Mutations in an antibody Fv directed at a carrier domain-containing protein

A proline near the start of a helix, covered by three residues of the starting antibody's CDR-H2 loop, is the landmark of this site on a carrier domain-containing protein from the Microgenomates group. All structures and binding effects described here come from computation, not experiment.

Target sequence: MDRQDILKTIQTVCSETIGIDPKEITPHADLRDDLGLSLPDIANILTNLQAPLHLVIPKEQVKSLLVDMVTVEDIITFVEDELVMS

Starting Fv: VH: EVKLEESGGGLVQPGGSMKLSCVASRFNLEFVIRNWVRQSPEKGLEWVAQIAPELYDYATHYAESVKGRFTISRDDSKSSVYLQMNNLRAEDTGIYYCTGGYYDNWGQGTLVTVSA VL: DIVMTQAAPSVPVTPGESVSISCRSSKSLVNSRGFNMLYWFLQRPGQSPQLLIYRGTKRASGVPDRFSGSGSGTAFTLRISRVEAEDVGVYYCMQDLEFPYTFGAGTKLELK

Co-folded model of the target and the binder:
Amino acid sequence: MDRQDILKTIQTVCSETIGIDPKEITPHADLRDDLGLSLPDIANILTNLQAPLHLVIPKEQVKSLLVDMVTVEDIITFVEDELVMS
Amino acid sequence: EVKLEESGGGLVQPGGSMKLSCVASRFNLEFVIRNWVRQSPEKGLEWVAQIAPELYDYATHYAESVKGRFTISRDDSKSSVYLQMNNLRAEDTGIYYCTGGYYDNWGQGTLVTVSA
Amino acid sequence: DIVMTQAAPSVPVTPGESVSISCRSSKSLVNSRGFNMLYWFLQRPGQSPQLLIYRGTKRASGVPDRFSGSGSGTAFTLRISRVEAEDVGVYYCMQDLEFPYTFGAGTKLELK
């Protein structure tokens, strides 16, 4: 799965669970300052990436990741790292 | 997309009690802020209550007109949000909707009628 | 409480026309991050409200591009270009800047 597939999955989760326009979701977008997402919104995205990407992200890991999730790129990089490790 | 379904409405006398439920499917909403909104001909759309996810310690907020009478709660293991309504009044009559944090998903609504 | 005012209770329209619906708030809706905490909904007859515009100007997923939101602070406009029959219903604005969240009284879009 390449970066474009991961980005598309993030866009789908955002549009389906919180209604954000997927065109707003680009790798350089700041999750809070550009997209206006709250910490719960970011946790929601991570949680709902598990099924389509075949990942397991324990709830406590979701919470700990929030400090490191500044941009959409940060989510993409995390997913890439998880896919390599699996 | 998220599917929300309210239930539990019906006819009740003033002073009575009723509990509404809202179940979510197709997506995990355990990190989503949840709201109840009601609609009546007299007051239109009126926000009623909110419950935050566990990340925010399940913090709750209420419209002044329902404080002390209504209690919002959630059970994330059942993908459900509840509204316990006590000491009901005629002005509580309306269609009750549950929504998510961005208001992009609404259920079909459940009718609550408070009449003598 | 923040009062949301939709001055027009109804707007008659002929299909194919463009219309604008206004909403004003009693207080600036700009939050600490610079977002306008303003939302537009359409409620078609017999249906639940549907989100059209979030954060004042952003089109929600799946909403046709003939819908657009503009404005900032205390004055907001929903524009519908080339109105279609399916656009008939009641349009509401809402704020979630601070509790209690509040709605406008609605503006009904009616066919002439």

Antibody residues are labelled heavy or light, and numbering is sequential along each chain. Each round mutates the incumbent, the best design so far.

Round 1 combines heavy Phe31Gly, heavy Leu55Ile and light Ser61Arg. The CDR-H1 phenylalanine rests on target Ala43, Asn44, Thr47, Lys59 and Val62, and the CDR-H2 leucine on target Leu39, Pro40 and Leu66. The CDR-L2 serine meets target Ser15 and shares a backbone hydrogen bond with Gly19. When these mutations are introduced, the predicted complex is far weaker. No reliable pose emerges; losing the ring is a plausible cause, but the three effects cannot be separated.

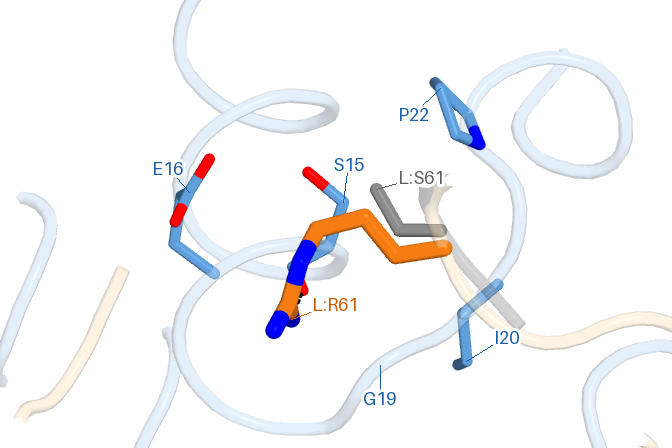
Light Ser61Arg, with the old side chain gray, the new one orange and target residues, including Ser15 and Gly19, blue. Dashes in these pictures mark polar contacts in a single prediction; the text counts only contacts that most of the models share.

Round 2 makes heavy Asp104Met in CDR-H3, where the aspartate lies against target Ile18 and Gly19 and hydrogen-bonds to the Gly19 backbone. The variant is predicted to gain affinity and becomes the incumbent. Methionine keeps the packing without that bond, while heavy Tyr102 gains a backbone hydrogen bond with target Ile18. This patch probably prefers a nonpolar partner to a carboxylate, which is costly to strip of water.

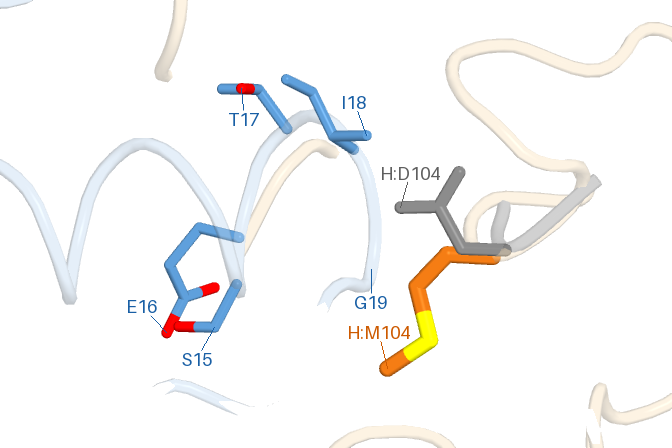
Heavy Asp104Met beside target Ile18 and Gly19.

Round 3 tests heavy Glu54Asp, shortening a CDR-H2 acid that pairs with target Lys59 and Lys63. The computed verdict is inconsequential, and glutamate stays. Aspartate holds both salt bridges and lies against target Lys59, presumably because flexible lysines can adjust to either length.

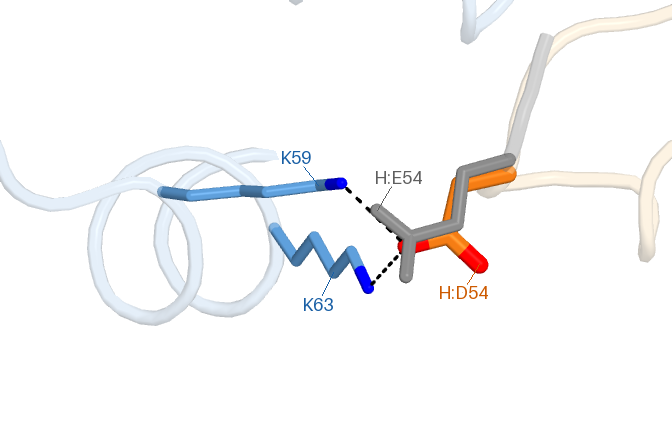
Heavy Glu54Asp with target Lys59 and Lys63.

Round 4 joins heavy Val32Leu in CDR-H1 with heavy Tyr102Asn and Asn105Ser in CDR-H3. The valine contacts target Asn44, and the old asparagine grazes target Glu16 and Thr17. The tyrosine sits against target Ile18, Ile20 and Asp41, with hydrogen bonds to Ile18, Gly36 and Asp41. With these mutations, the modelled complex is tighter, and all three are carried forward. Leucine still meets target Asn44, heavy Asn102 keeps only packing against target Ile18, and serine skims target Glu16. These sparser contacts do not explain the gain, and no single mutation can be credited.

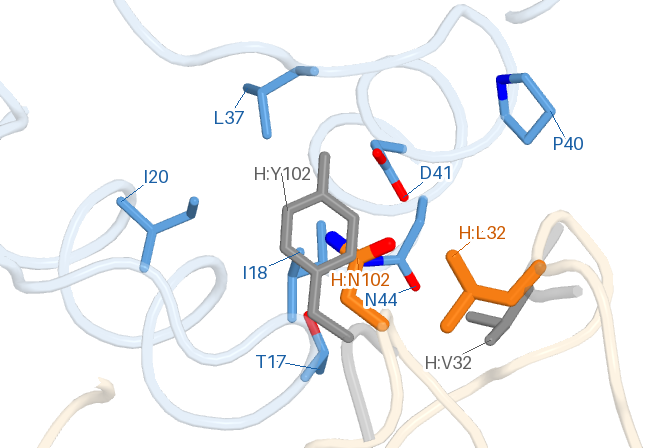
Heavy Tyr102Asn and Val32Leu near target Ile18, Asp41 and Asn44.

Round 5 introduces light Phe35Asn in CDR-L1, where the ring covers target Asp33 and Gly36. The variant is expected to lose affinity. Asparagine only brushes target Arg32 and Asp33, and light Lys58 stops packing against target Glu24. A broad ring likely covers this target loop better than a small amide can.

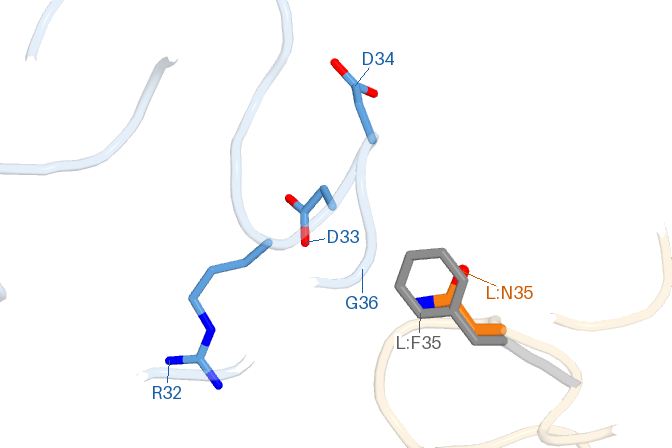
Light Phe35Asn beside target Arg32, Asp33 and Gly36.

Round 6 combines heavy Glu30Tyr, heavy Tyr58Lys and light Ser61Gly. The CDR-H1 glutamate forms a salt bridge with target Lys59, which the CDR-H2 tyrosine grazes, and the serine meets target Ser15 and Gly19. The set is predicted to be detrimental. Heavy Tyr30 leans on target Lys59 without pairing its charge, heavy Lys58 finds no lasting partner, and glycine keeps only the backbone bond. Heavy Glu54 and Leu55 also lose target Lys63 and Leu66, respectively. The missing salt bridges may matter, though no mutation is isolated.

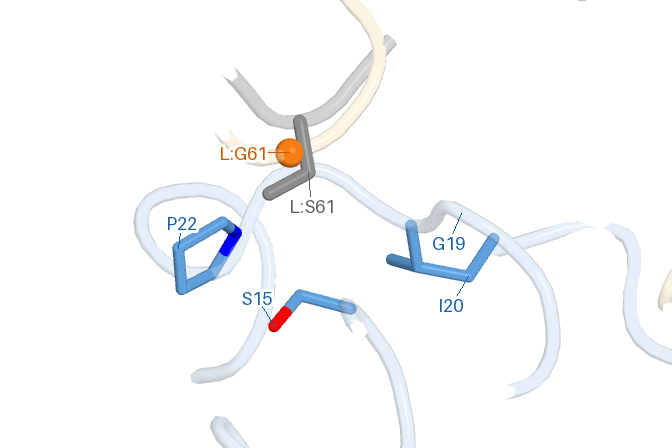
Light Ser61Gly near target Ser15 and Gly19.

Round 7 makes heavy Gly101Arg at a CDR-H3 position in faint contact with target Thr17 and Ile18. When arginine is introduced, the computed complex is weaker. It packs against target Ile18 and forms a salt bridge with Asp41, but heavy Met104 loses target Ile18, heavy Leu55 loses target Leu66, and light Phe35 loses target Asp33. The added bulk seems to unsettle more than the bridge repays.

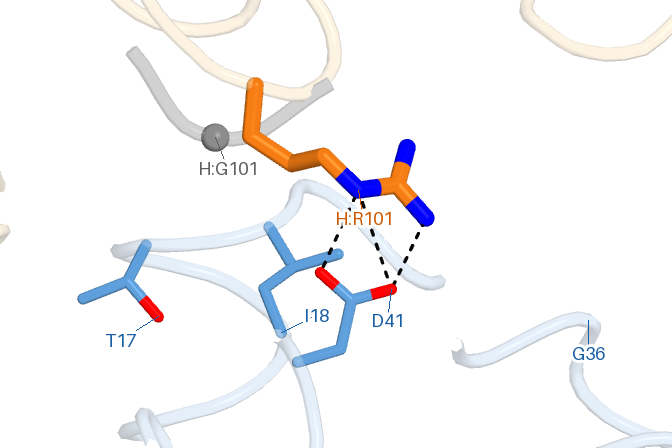
Heavy Gly101Arg with target Thr17, Ile18 and Asp41.

Round 8 brings together heavy Glu30Val, heavy Tyr56Phe and light Phe35Asn. The glutamate pairs with target Lys59, the CDR-H2 tyrosine rests on target Pro40, and the phenylalanine covers target Asp33 and Gly36. The variant is predicted to lose a great deal of affinity. Valine makes no stable contact and asparagine only glancing ones, although heavy Phe56 reaches target Leu39 and Pro40. Heavy Phe31, Glu54 and Leu55 lose target Lys59, Lys63 and Pro40, respectively. The drop exceeds that for light Phe35Asn alone, suggesting a further cost from one or both heavy mutations.

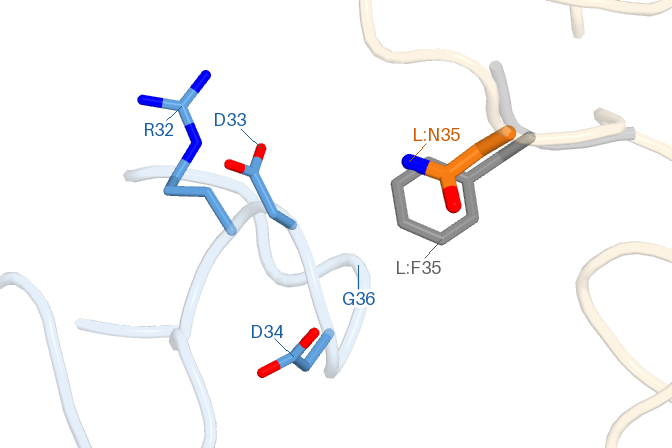
Light Phe35Asn with target Arg32, Asp33, Asp34 and Gly36.

Round 9 tries heavy Gly101His, again replacing the glycine that skims target Thr17 and Ile18. The modelled effect is detrimental. Histidine scarcely reaches target Asp41, so it apparently adds bulk without useful contact.

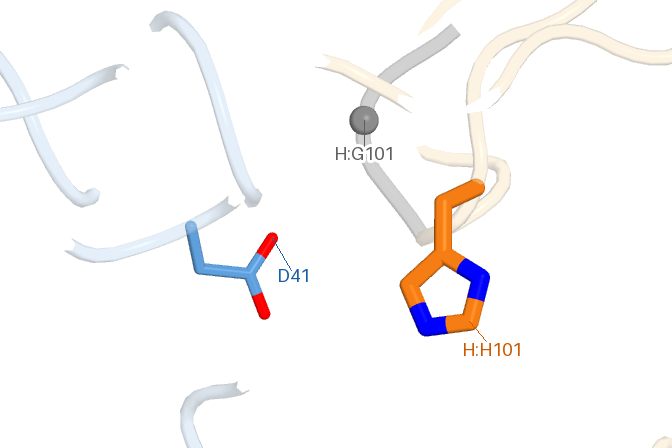
Heavy Gly101His near target Asp41, with the old binder laid onto the new pose.

Round 10 tests heavy Phe31Leu, replacing the ring that spans target Ala43, Asn44, Thr47, Lys59 and Val62. With leucine there, the predicted complex is far weaker. The variant cannot be placed with confidence. Hydrophobicity alone appears insufficient, and this helical surface probably needs the breadth of a flat ring.

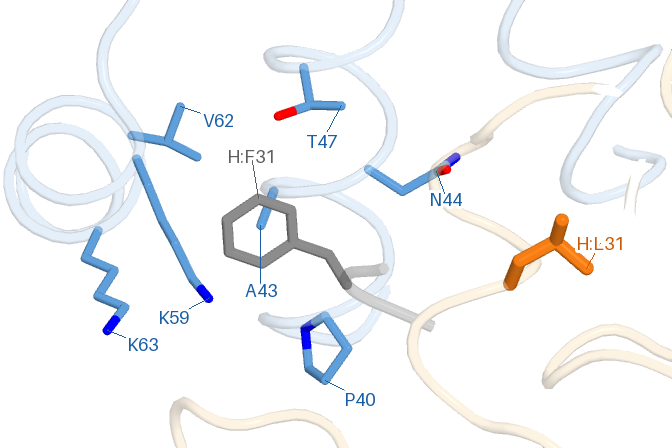
Heavy Phe31Leu laid onto the earlier design's pose, among target Ala43, Asn44, Thr47, Lys59 and Val62.

Round 11 makes heavy Met104Phe, where methionine lies on target Ile18 and Gly19. The variant is expected to gain affinity and becomes the incumbent. The ring keeps both contacts and adds target Glu16. Heavy Leu32 now reaches target Ile18, heavy Ile33 meets target Pro40, and heavy Asn102 hydrogen-bonds to the target Ile18 backbone. A rigid ring likely lies well over the backbone that glycine leaves exposed, helping nearby residues settle.

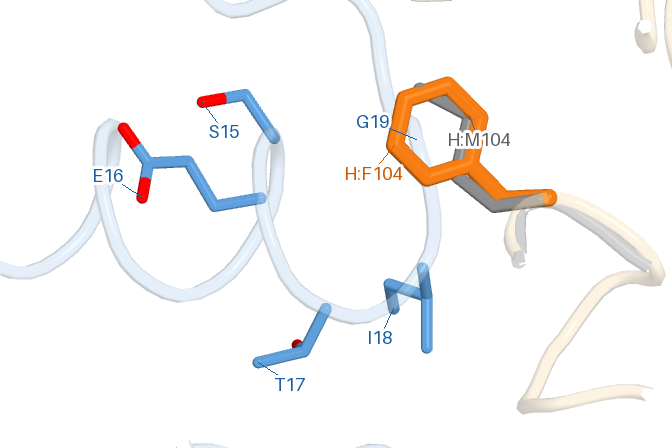
Heavy Met104Phe beside target Glu16, Ile18 and Gly19.

Round 12 repeats heavy Glu54Asp on this incumbent, whose glutamate still bridges to target Lys59 and Lys63. The predicted effect is negligible, and the mutation is not kept. Both bridges survive, again suggesting that length matters little while the charge remains.

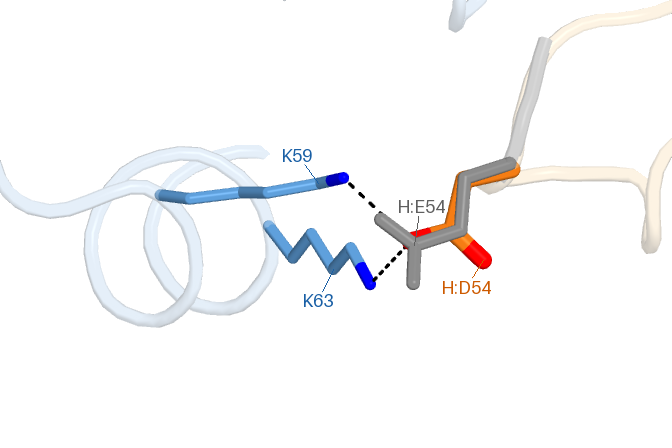
Heavy Glu54Asp beside target Lys59 and Lys63.

Round 13 introduces light Ser61Thr, where serine touches target Ser15 and Gly19 and bonds to the latter's backbone. With threonine, the modelled complex is about as tight, so serine stays. The contacts are unchanged, as suits a hydrogen bond made between main chains.

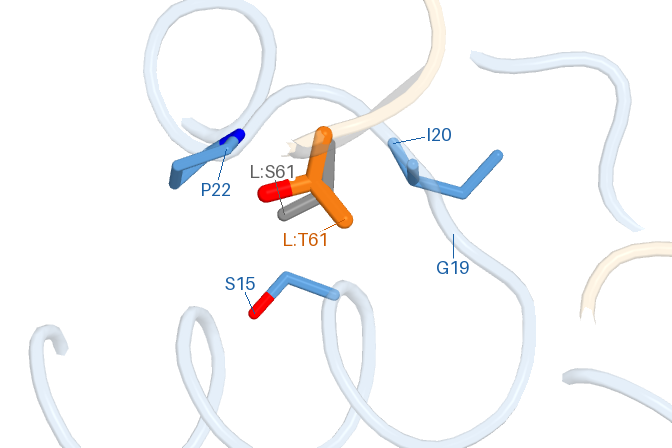
Light Ser61Thr near target Ser15 and Gly19.

Round 14 tests light Arg55Phe in CDR-L2, where arginine hydrogen-bonds to the backbone of target Gly36. The variant is predicted to roughly keep the incumbent's affinity and is not adopted. Packing against target Gly36 replaces the bond, light Phe35 gains target Leu35, and light Lys58 loses its packing with target Glu24. These exchanges may cancel.

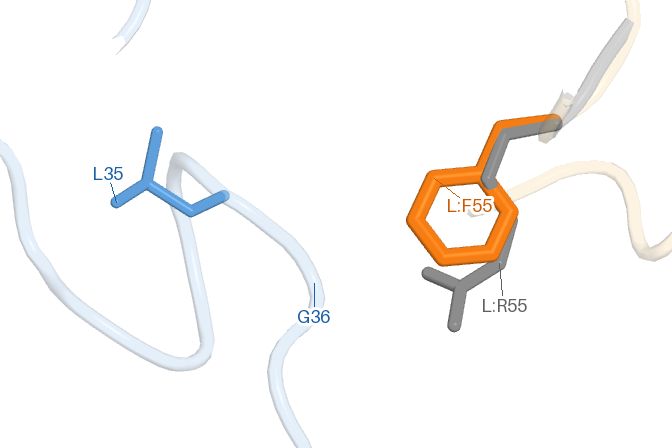
Light Arg55Phe with target Leu35 and Gly36.

Round 15 makes heavy Phe104Tyr, adding a hydroxyl to the ring over target Glu16, Ile18 and Gly19. The computed verdict is neutral, and phenylalanine stays. Tyrosine makes the same contacts, implying that the ring does the work.

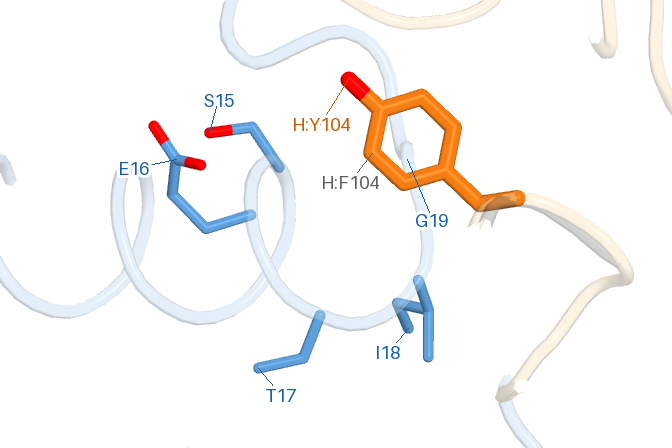
Heavy Phe104Tyr beside target Glu16, Ile18 and Gly19.

Round 16 tries light Arg33Pro in CDR-L1, where arginine pairs with target Asp33 but also lies against the like-charged target Arg32. When proline is introduced, predicted binding is essentially no different, and the incumbent stands. Proline has no persistent target contact, so the lost attraction and repulsion may have been nearly balanced.

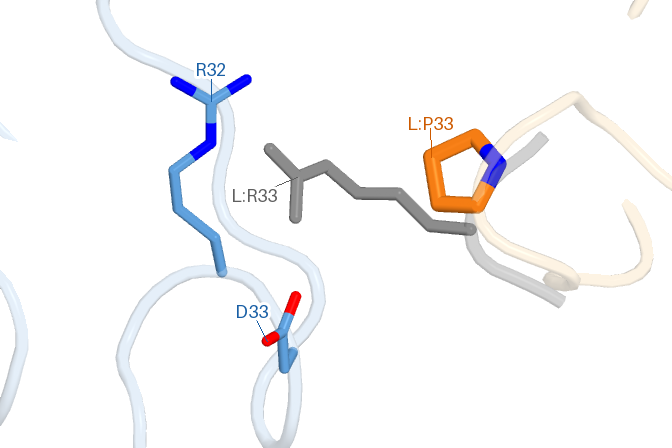
Light Arg33Pro near target Arg32 and Asp33.

Round 17 tests light Arg33Lys, replacing the same arginine beside target Arg32 and Asp33. The variant is expected to hold about the same affinity and is not kept. Lysine retains both the salt bridge and the nearby like charge, presumably preserving the balance.

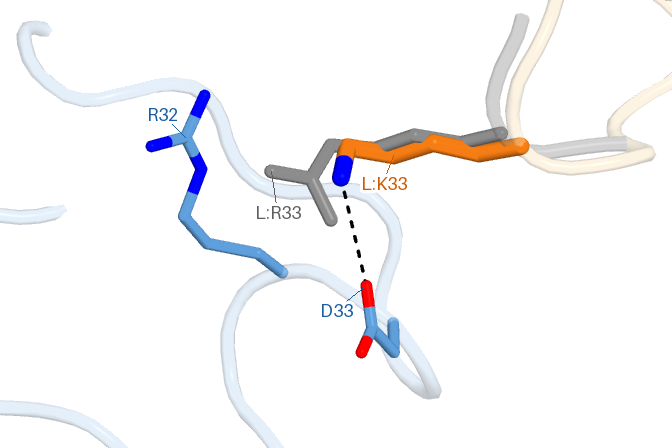
Light Arg33Lys near target Arg32 and Asp33.

Round 18 makes heavy Gly101Leu at the glycine that brushes target Thr17 and Ile18. The predicted effect is strongly detrimental. Leucine contacts target Ile18 and Asp41, but heavy Leu32 and Ile33 lose target Ile18 and Pro40, respectively, and light Tyr54 loses its hydrogen bond to the target Asp21 backbone. Taken with arginine and histidine, this suggests little room for a large side chain of any chemistry.

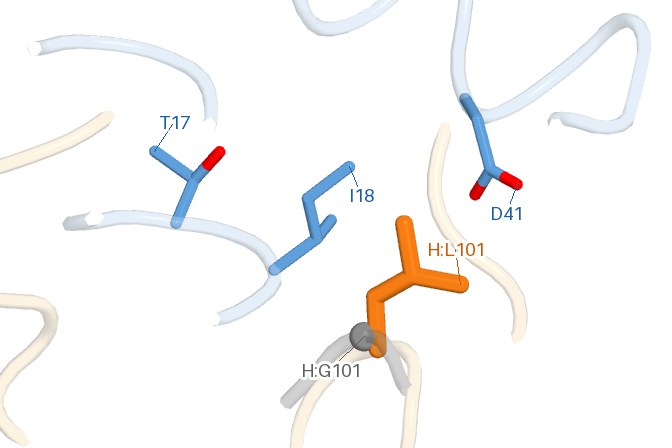
Heavy Gly101Leu with target Thr17, Ile18 and Asp41.

The best design is the incumbent from round 11, predicted to bind far better than the start. It carries heavy Val32Leu, Tyr102Asn, Asp104Phe and Asn105Ser, with the light chain unchanged.

Final Fv: VH: EVKLEESGGGLVQPGGSMKLSCVASRFNLEFLIRNWVRQSPEKGLEWVAQIAPELYDYATHYAESVKGRFTISRDDSKSSVYLQMNNLRAEDTGIYYCTGGNYFSWGQGTLVTVSA VL: DIVMTQAAPSVPVTPGESVSISCRSSKSLVNSRGFNMLYWFLQRPGQSPQLLIYRGTKRASGVPDRFSGSGSGTAFTLRISRVEAEDVGVYYCMQDLEFPYTFGAGTKLELK

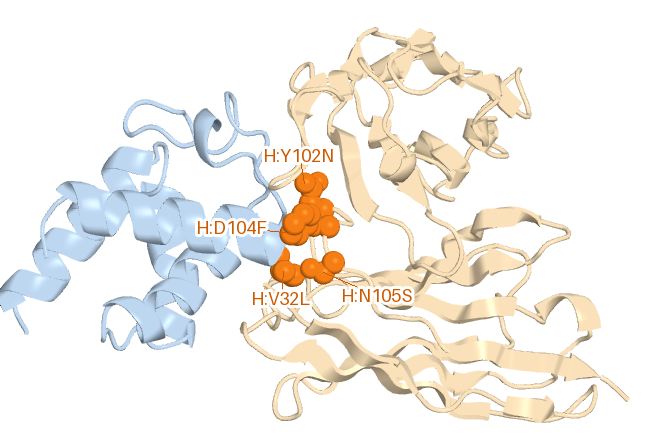
The final complex, with the target pale blue, the binder pale orange and side chains that differ from the start as orange spheres.

Against this target, the predictions favor aromatic rings in three places: phenylalanine at heavy 31 across target Ala43, Asn44, Thr47, Lys59 and Val62; phenylalanine or tyrosine at heavy 104 over target Glu16, Ile18 and Gly19; and phenylalanine at light 35 on target Asp33 and Gly36. Either acid serves at heavy 54 opposite target Lys59 and Lys63. Heavy Glu30, paired with target Lys59, and heavy Leu55 and Tyr56 around target Pro40 seem worth keeping, though none is tested alone, and heavy Leu32, Asn102 and Ser105 are supported only as a set. Light 33 and 55 tolerate the replacements tried, and light 61 accepts threonine. The predictions disfavor trading the rings at heavy 31 or light 35 for smaller side chains, and replacing glycine at heavy 101 with a bulky residue, even one that makes new contacts.